# Side-chain changes in a minibinder against a TetR family domain

The binder covered a largely helical surface of its target, the TetR family transcriptional regulator C-terminal domain-containing protein from Demequina. This surface combined a hydrophobic middle with flanking polar and charged residues.

Target sequence: MTFCANAVTSPRLAQARRESHIELRRLLYGVLAEAREDGDLAAGLVDSAIVDDWVTLVDGASVQALLEGPSEGLKARQEAQAERFLEGLRAT

Starting binder sequence: SEIEEKKEEAEFLKEQLAEFIEWTAELLAELEADPELSIDQKLTIIYGMMMNKQVIRTLKILIEELEEEIEELEEEEEDEDEEE

The predicted pose of the binder on its target:
């Protein structure tokens, strides 16, 4: 939480966050395009909504990681978070 | 002192940065080592790498800002010593 508050009050942190989001969104759109080519995405999904949700999840995870530091427990929890999100995107 | 406290904080952040860099290297190695990974396994690894990259950028900026503060305080200390 302190990290997010500092991003609001620090021009360098705010700019770094904006740049990170641009890079992350570009990567995620590429990943989704590959998944669609492979037939892995459920019908009716909207790419921009998926990307928005994933960016939000990554932001929250990064704050948790900054507060806790790296650990096996953090790694396991974040893997589970990613797996649950991806499960929602899968073609049935 | 304030300078010593800030130097200790900077060292702690550098230790954290090194651990996140090592974690990212482990994830990349996992991604590259097994050509049989499912798309879900690959995306999970990529998710962790994306999260780690965001942490790493933040830590680098925090360290840079802290080191600039230390330099400013050390300059103030030098000026004060000259006035005595």
């Amino acid at each position: 939480m302190t990290f997010c508050a500092n991003a609001v009050t620090s021009p360098r942190l705010a700019q770094a966050r904006r740049e990170s989001h641009i890079e992350l969104r570009r990567l995620l759109y590429g990943v989704l395009a590959e998944a669609r080519e492979d037939g892995d995405l459920a019908a009716g999904l909207v790419d921009s909504a998926i990307v928005d949700d994933w960016v939000t999840l990554v932001d929250g995870a990064s704050v948790q990681a900054l507060l806790e530091g790296p650990s096996e427990g953090l790694k396991a929890r974040q893997e589970a978070q990613a797996e649950r999100f991806l499960e929602g995107l899968r073609a049935t | 002192s304030e300078i010593e406290e800030k130097k200790e904080e900077a060292e702690f952040l550098k230790e954290q940065l090194a651990e996140f860099i090592e974690w990212t290297a482990e994830l990349l190695a996992e991604l590259e080592a097994d050509p049989e990974l499912s798309i879900d396994q690959k995306l999970t690894i990529i998710y962790g790498m994306m999260m780690n990259k965001q942490v790493i950028r933040t830590l680098k900026i925090l360290i840079e800002e802290l080191e600039e503060e230390i330099e400013e305080l050390e300059e103030e200390e030098e000026d004060e010593d000259e006035e005595e």

The 84-residue binder engaged the target mainly through helix 2, with a smaller patch on helix 1. All structures were computed, and every binding outcome was inferred from them rather than measured. Each variant was compared with the parent sequence, meaning the best design up to that point.

## 1. Position 65

Changing E to L at position 65 was predicted to weaken binding. On helix 2, the leucine still lay against target R12 but lost the glutamate's hydrogen bond to target S10, suggesting that this site suited a polar side chain.

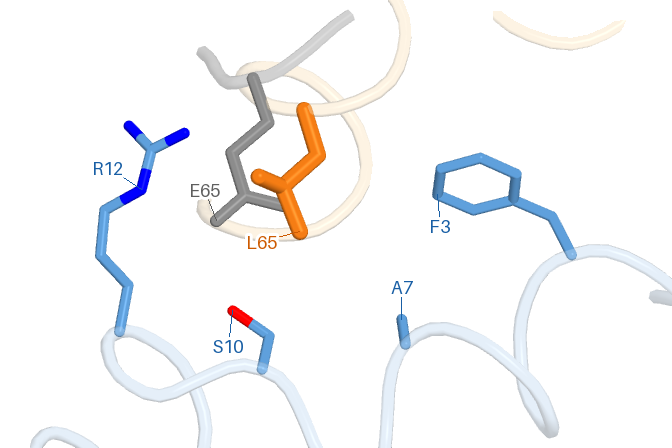
E to L at position 65, with the old side chain gray, the new one orange and target F3, S10 and R12 blue. Dashes in these pictures mark polar contacts in a single prediction; the text goes by what most predictions agree on, which may be fewer bonds.

## 2. Position 19

E to F at position 19 left predicted affinity about the same. The ring, on helix 1, kept the contact with target P70 and also reached K75, without evident benefit. The starting design remained the parent sequence.

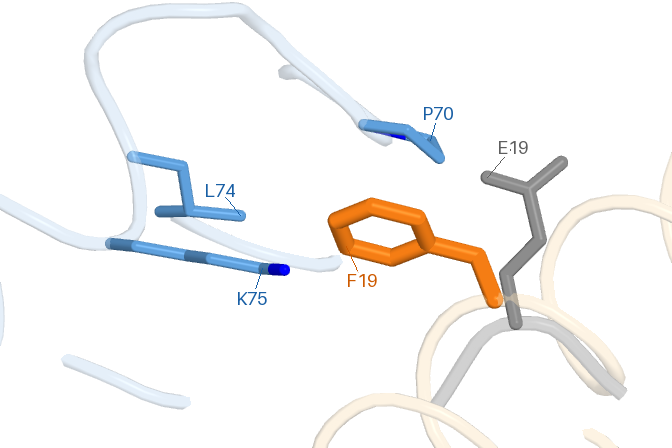
E to F at position 19, beside target P70, L74 and K75.

## 3. Position 50

M to N at position 50 was predicted to strengthen binding and was carried forward. In the middle of the helix 2 interface, methionine had touched target L24, L27 and L28, whereas the shorter asparagine met L24 and V58. These contacts did not explain why a polar residue fared better among hydrophobic neighbors.

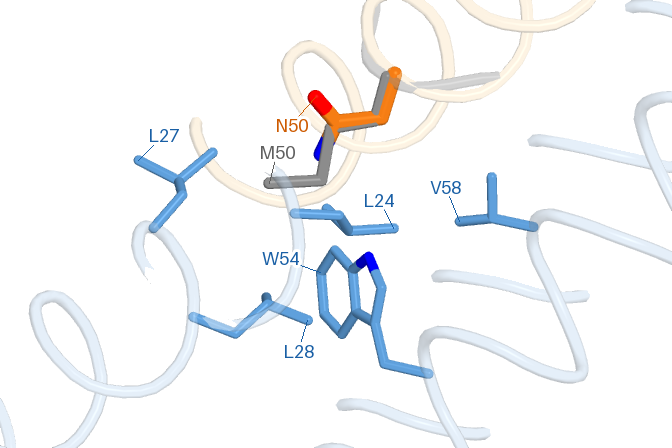
M to N at position 50, with target L24, L27, L28 and V58.

## 4. Positions 50 and 59

Together, N to Y at position 50 and L to M at position 59 were expected to reduce affinity. Tyrosine left target V58 and reached E23 and L27, while methionine preserved the contact with target L66. Binder R57 lost its hydrogen bond to target S20. The bulky ring may have shifted the helix, although neither change was tested alone.

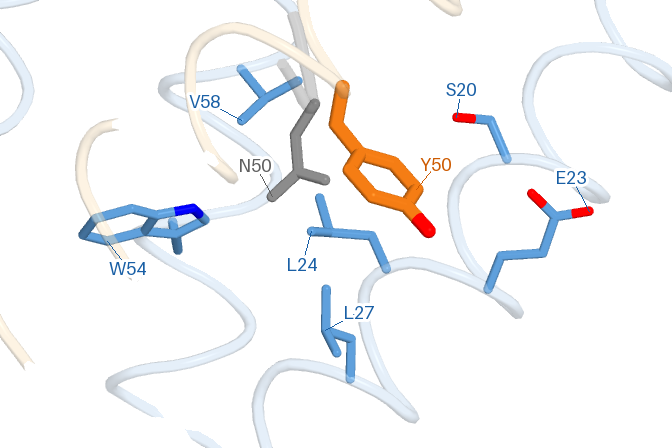
N to Y at position 50, with target E23, L24, L27 and V58.

## 5. Positions 43 and 55

L to Y at position 43 with V to F at position 55 was predicted to weaken binding greatly. The leucine had rested on target L86, and the valine on target S62 and L66. The variant could not be placed reliably on the target, so crowding by either ring was only a possible explanation.

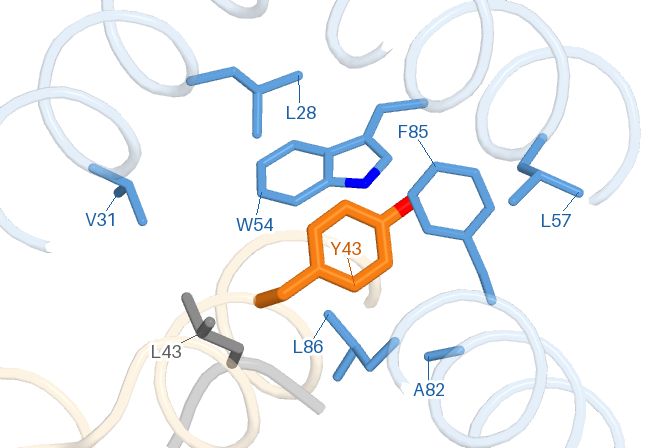
L to Y at position 43, with target V31, W54 and L86.

## 6. Position 80

E to D at position 80 made no appreciable difference to predicted binding. Neither acidic residue, near the end of helix 2, held a stable contact with the target, and the change was not kept.

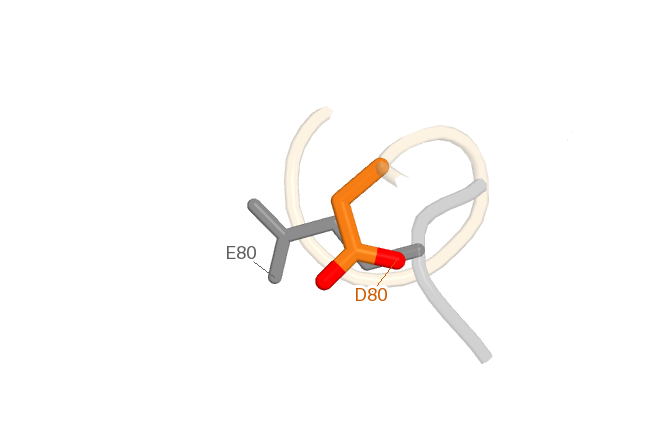
E to D at position 80, with the old binder overlaid on the new pose and no target residue near enough to draw.

## 7. Positions 61 and 65

Expected affinity fell sharply with I to K at position 61 and E to F at position 65. Isoleucine had packed against target R12 and L13, whereas lysine only grazed L13 and A16. Phenylalanine stayed against target R12 but gave up the salt bridge to it and the hydrogen bond to target S10. Losses at either position could have contributed.

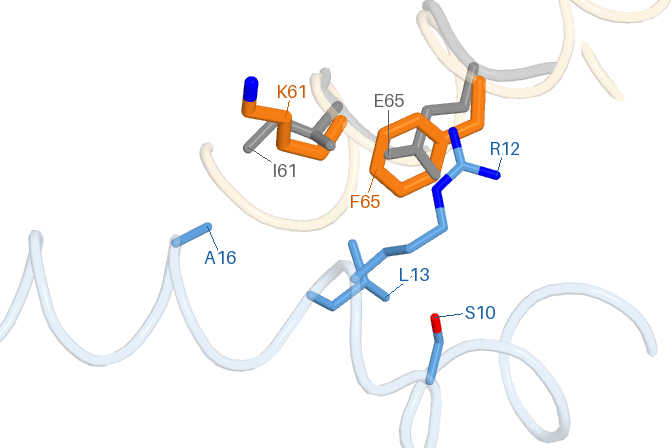
I to K at position 61 and E to F at position 65, with target S10, R12, L13 and A16.

## 8. Position 54

Q to R at position 54 was expected to reduce affinity. Glutamine, whose amide can both donate and accept hydrogen bonds, had bonded to target R17 and D59. Arginine formed a salt bridge with target D59 but brought its positive charge close to R17, and that repulsion probably outweighed the gain.

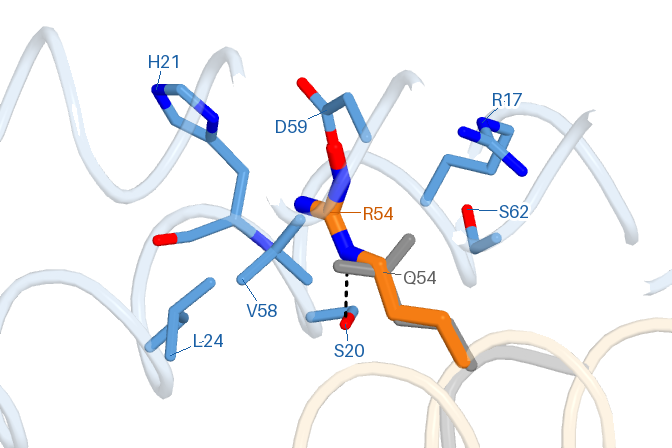
Q to R at position 54, with target R17, D59 and S62.

## 9. Positions 40 and 61

Combining D to N at position 40 with I to A at position 61 was predicted to weaken binding markedly. Neutral asparagine lost the salt bridge to target R90, while alanine kept target R12 but no longer reached L13. Binder E65 also lost its salt bridge to target R12. Poorer packing at position 61 echoed variant 7, but its effect was not isolated.

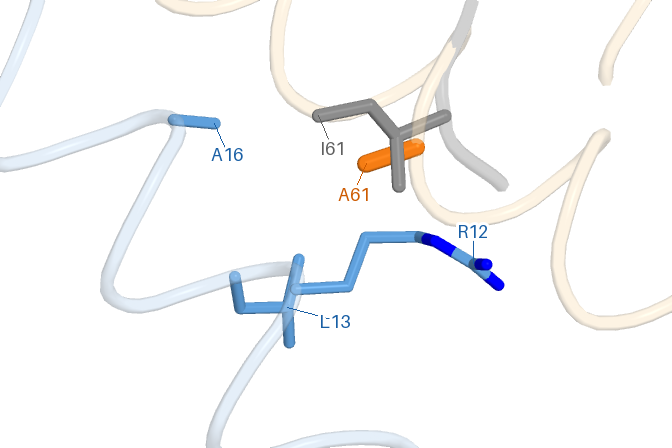
I to A at position 61, beside target R12, L13 and A16.

## 10. Positions 43 and 55

L to F at position 43 with V to W at position 55 was expected to reduce affinity severely. As in variant 5, no trustworthy arrangement of the complex emerged. At least one of these aliphatic positions apparently tolerated aromatic bulk poorly.

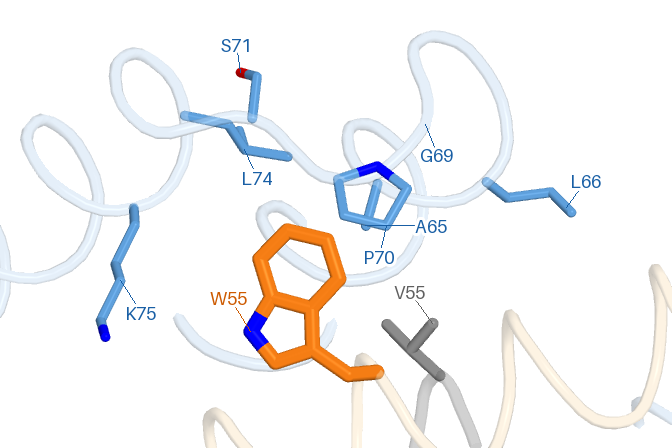
V to W at position 55, with target A65, L66, P70 and L74.

## 11. Positions 40 and 47

D to L at position 40 and Y to F at position 47 were together expected to enhance affinity, and both entered the parent sequence. Leucine exchanged the salt bridge with target R90 for hydrophobic contact with L86. Phenylalanine lost the hydrogen bond to the backbone of target L57 but stayed among W54, L57, V58, A61 and A82. A better match to this nonpolar surface was plausible, though neither change could be credited separately.

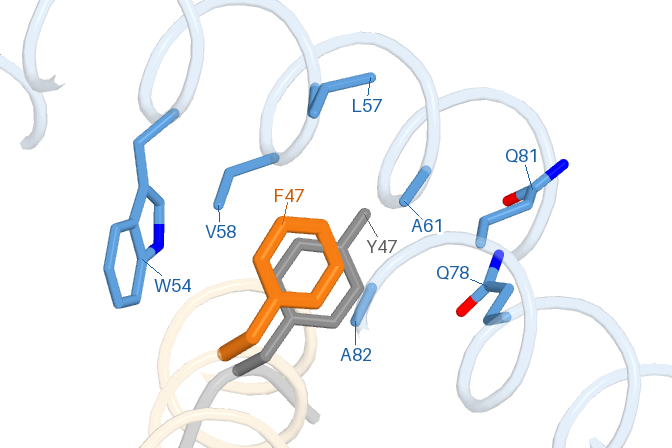
Y to F at position 47, with target W54, L57, V58, A61 and A82.

## 12. Positions 43 and 44

Predicted binding weakened with L to I at position 43 and T to L at position 44. Isoleucine added target V31 to the existing contacts with W54 and L86. At position 44, leucine left target E79, kept E83 and gained A82 and L86. The added hydrophobic contact did not account for the decline.

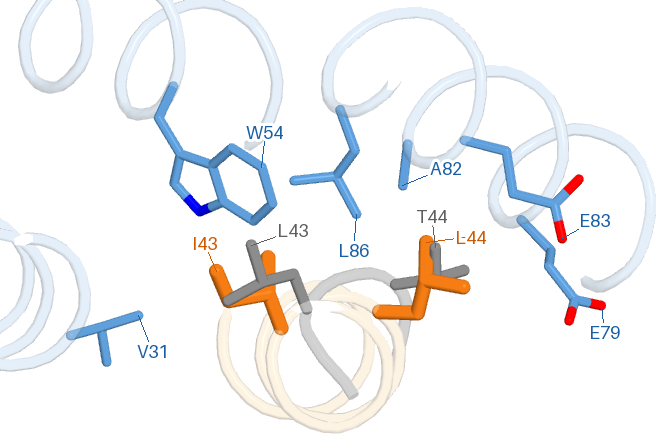
L to I at position 43 and T to L at position 44, with target V31, W54, E83 and L86.

## 13. Position 39

I to R at position 39 left expected affinity essentially unchanged and was not adopted here. Isoleucine had touched target D40, while arginine formed salt bridges with target D38 and D40 and lay against A35. The cost of removing water from these charges may have offset their attraction.

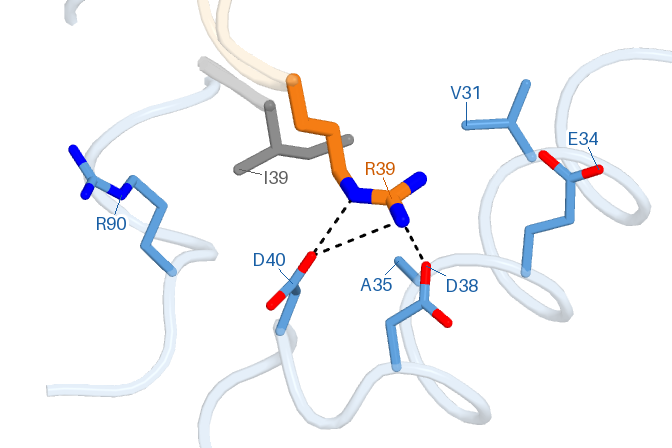
I to R at position 39, with target A35, D38 and D40.

## 14. Positions 55 and 62

V to Q at position 55 with L to Y at position 62 was predicted to weaken binding substantially. Glutamine kept target L66 but traded S62 for A65. Where leucine had brushed target L13, tyrosine hydrogen-bonded to target N6 and the backbone of F3. Binder L40, N50 and M51 all lost contacts, suggesting a disturbed fit along the helix.

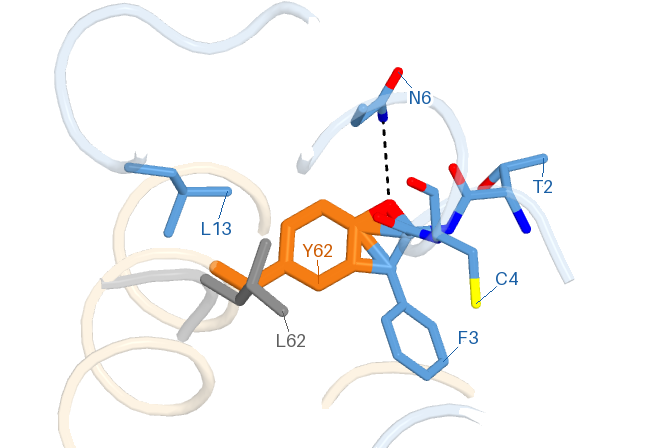
L to Y at position 62, with target F3, N6 and L13.

## 15. Positions 47 and 62

F to M at position 47 with L to I at position 62 had little effect on predicted binding, and neither was kept. Methionine retained target W54, L57 and A82 and exchanged V58 and A61 for F85 and L86. Isoleucine settled more fully against target L13. Both sites stayed hydrophobic, which may explain the tolerance.

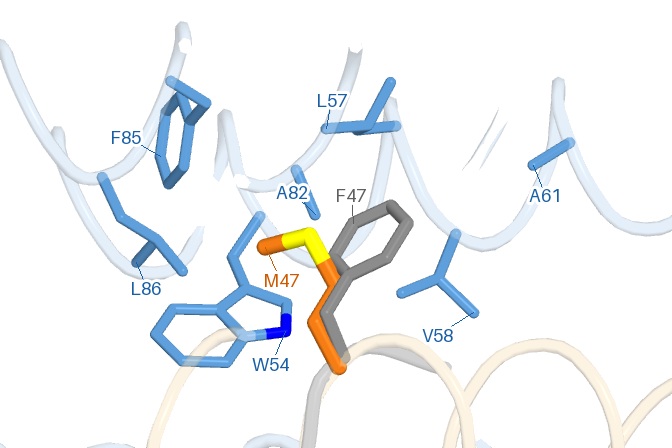
F to M at position 47, with target W54, L57, A82, F85 and L86.

## 16. Position 54

With Q to M at position 54, expected affinity stayed level, and glutamine was retained. Methionine lost the hydrogen bonds to target R17 and D59 but packed against both, along with S20 and V58. Packing apparently compensated, without the charge conflict seen with arginine.

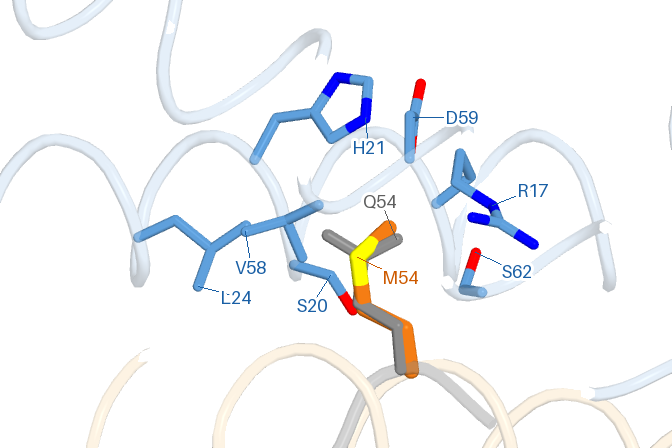
Q to M at position 54, with target R17, S20, V58 and D59.

## 17. Positions 50 and 58

N to K at position 50 with T to A at position 58 was expected to reduce affinity. Lysine left target V58 and lay against L24 and L27, while alanine scarcely reached target L13 and L66, both of which threonine had contacted. A charge among leucines, the lost packing, or both could have been responsible.

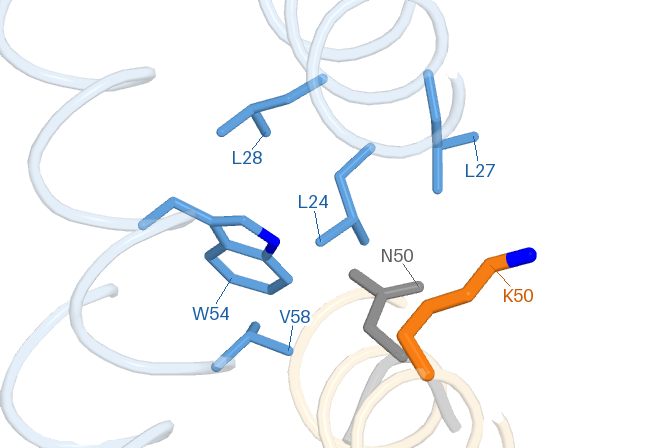
N to K at position 50, with target L24, L27 and V58.

## 18. Positions 39 and 51

I to R at position 39 with M to A at position 51 was predicted to strengthen binding, and both were kept. Arginine again paired with target D38 and D40. Methionine had covered target A61, S62 and A65; alanine touched only A61, and binder Q54 gained a hydrogen bond to target S62. Because the arginine alone had been neutral, the gain probably depended on the alanine, which may have eased crowding, either by itself or in concert with the arginine.

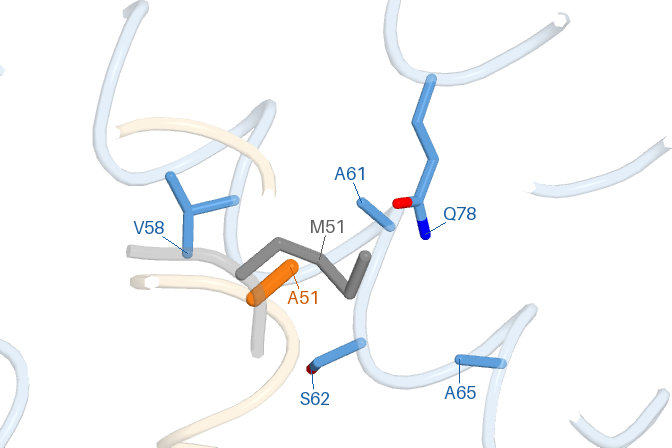
M to A at position 51, with target A61, S62 and A65.

## The resulting design and the target's preferences

Variant 18 was the best design overall, with a confidently modelled interface and much stronger predicted binding than the start. It carried R39, L40, F47, N50 and A51 as its new residues.

Final binder sequence: SEIEEKKEEAEFLKEQLAEFIEWTAELLAELEADPELSRLQKLTIIFGMNANKQVIRTLKILIEELEEEIEELEEEEEDEDEEE

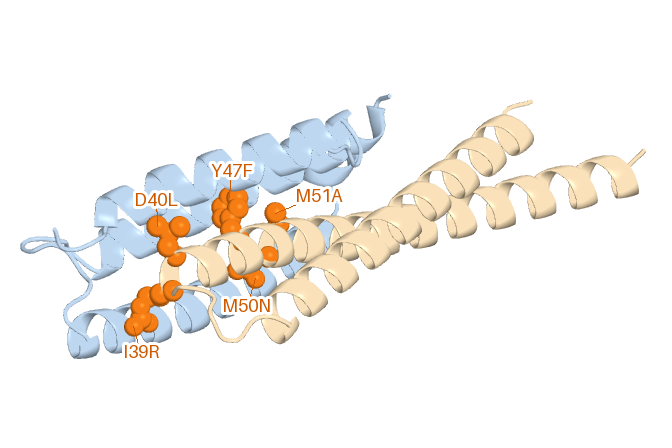
The final complex, with the target pale blue, the binder pale orange and side chains that differ from the start as orange spheres.

The predictions favored an interface carried by helix 2, supported by binder F20 and W23 around target P70. Its hydrophobic section comprised binder L40 and L43 against target L86, and F47, or possibly methionine, against target W54 and L57. Compact residues suited the middle, with asparagine at binder position 50 and alanine at 51. Position 54 accepted uncharged glutamine or methionine beside target R17 and D59. Farther along, the preferred designs kept binder V55 and T58 on target L66, binder I61 on target L13, and binder E65 beside target S10 and R12.

The predictions disfavored arginine at binder position 54 and leucine at 65. Paired changes also argued, less directly, against aromatic residues at 43 and 55 together, tyrosine or lysine at 50, and a small or charged residue at 61. Overall, they favored side chains matched to the local space and charge over those that merely added contacts.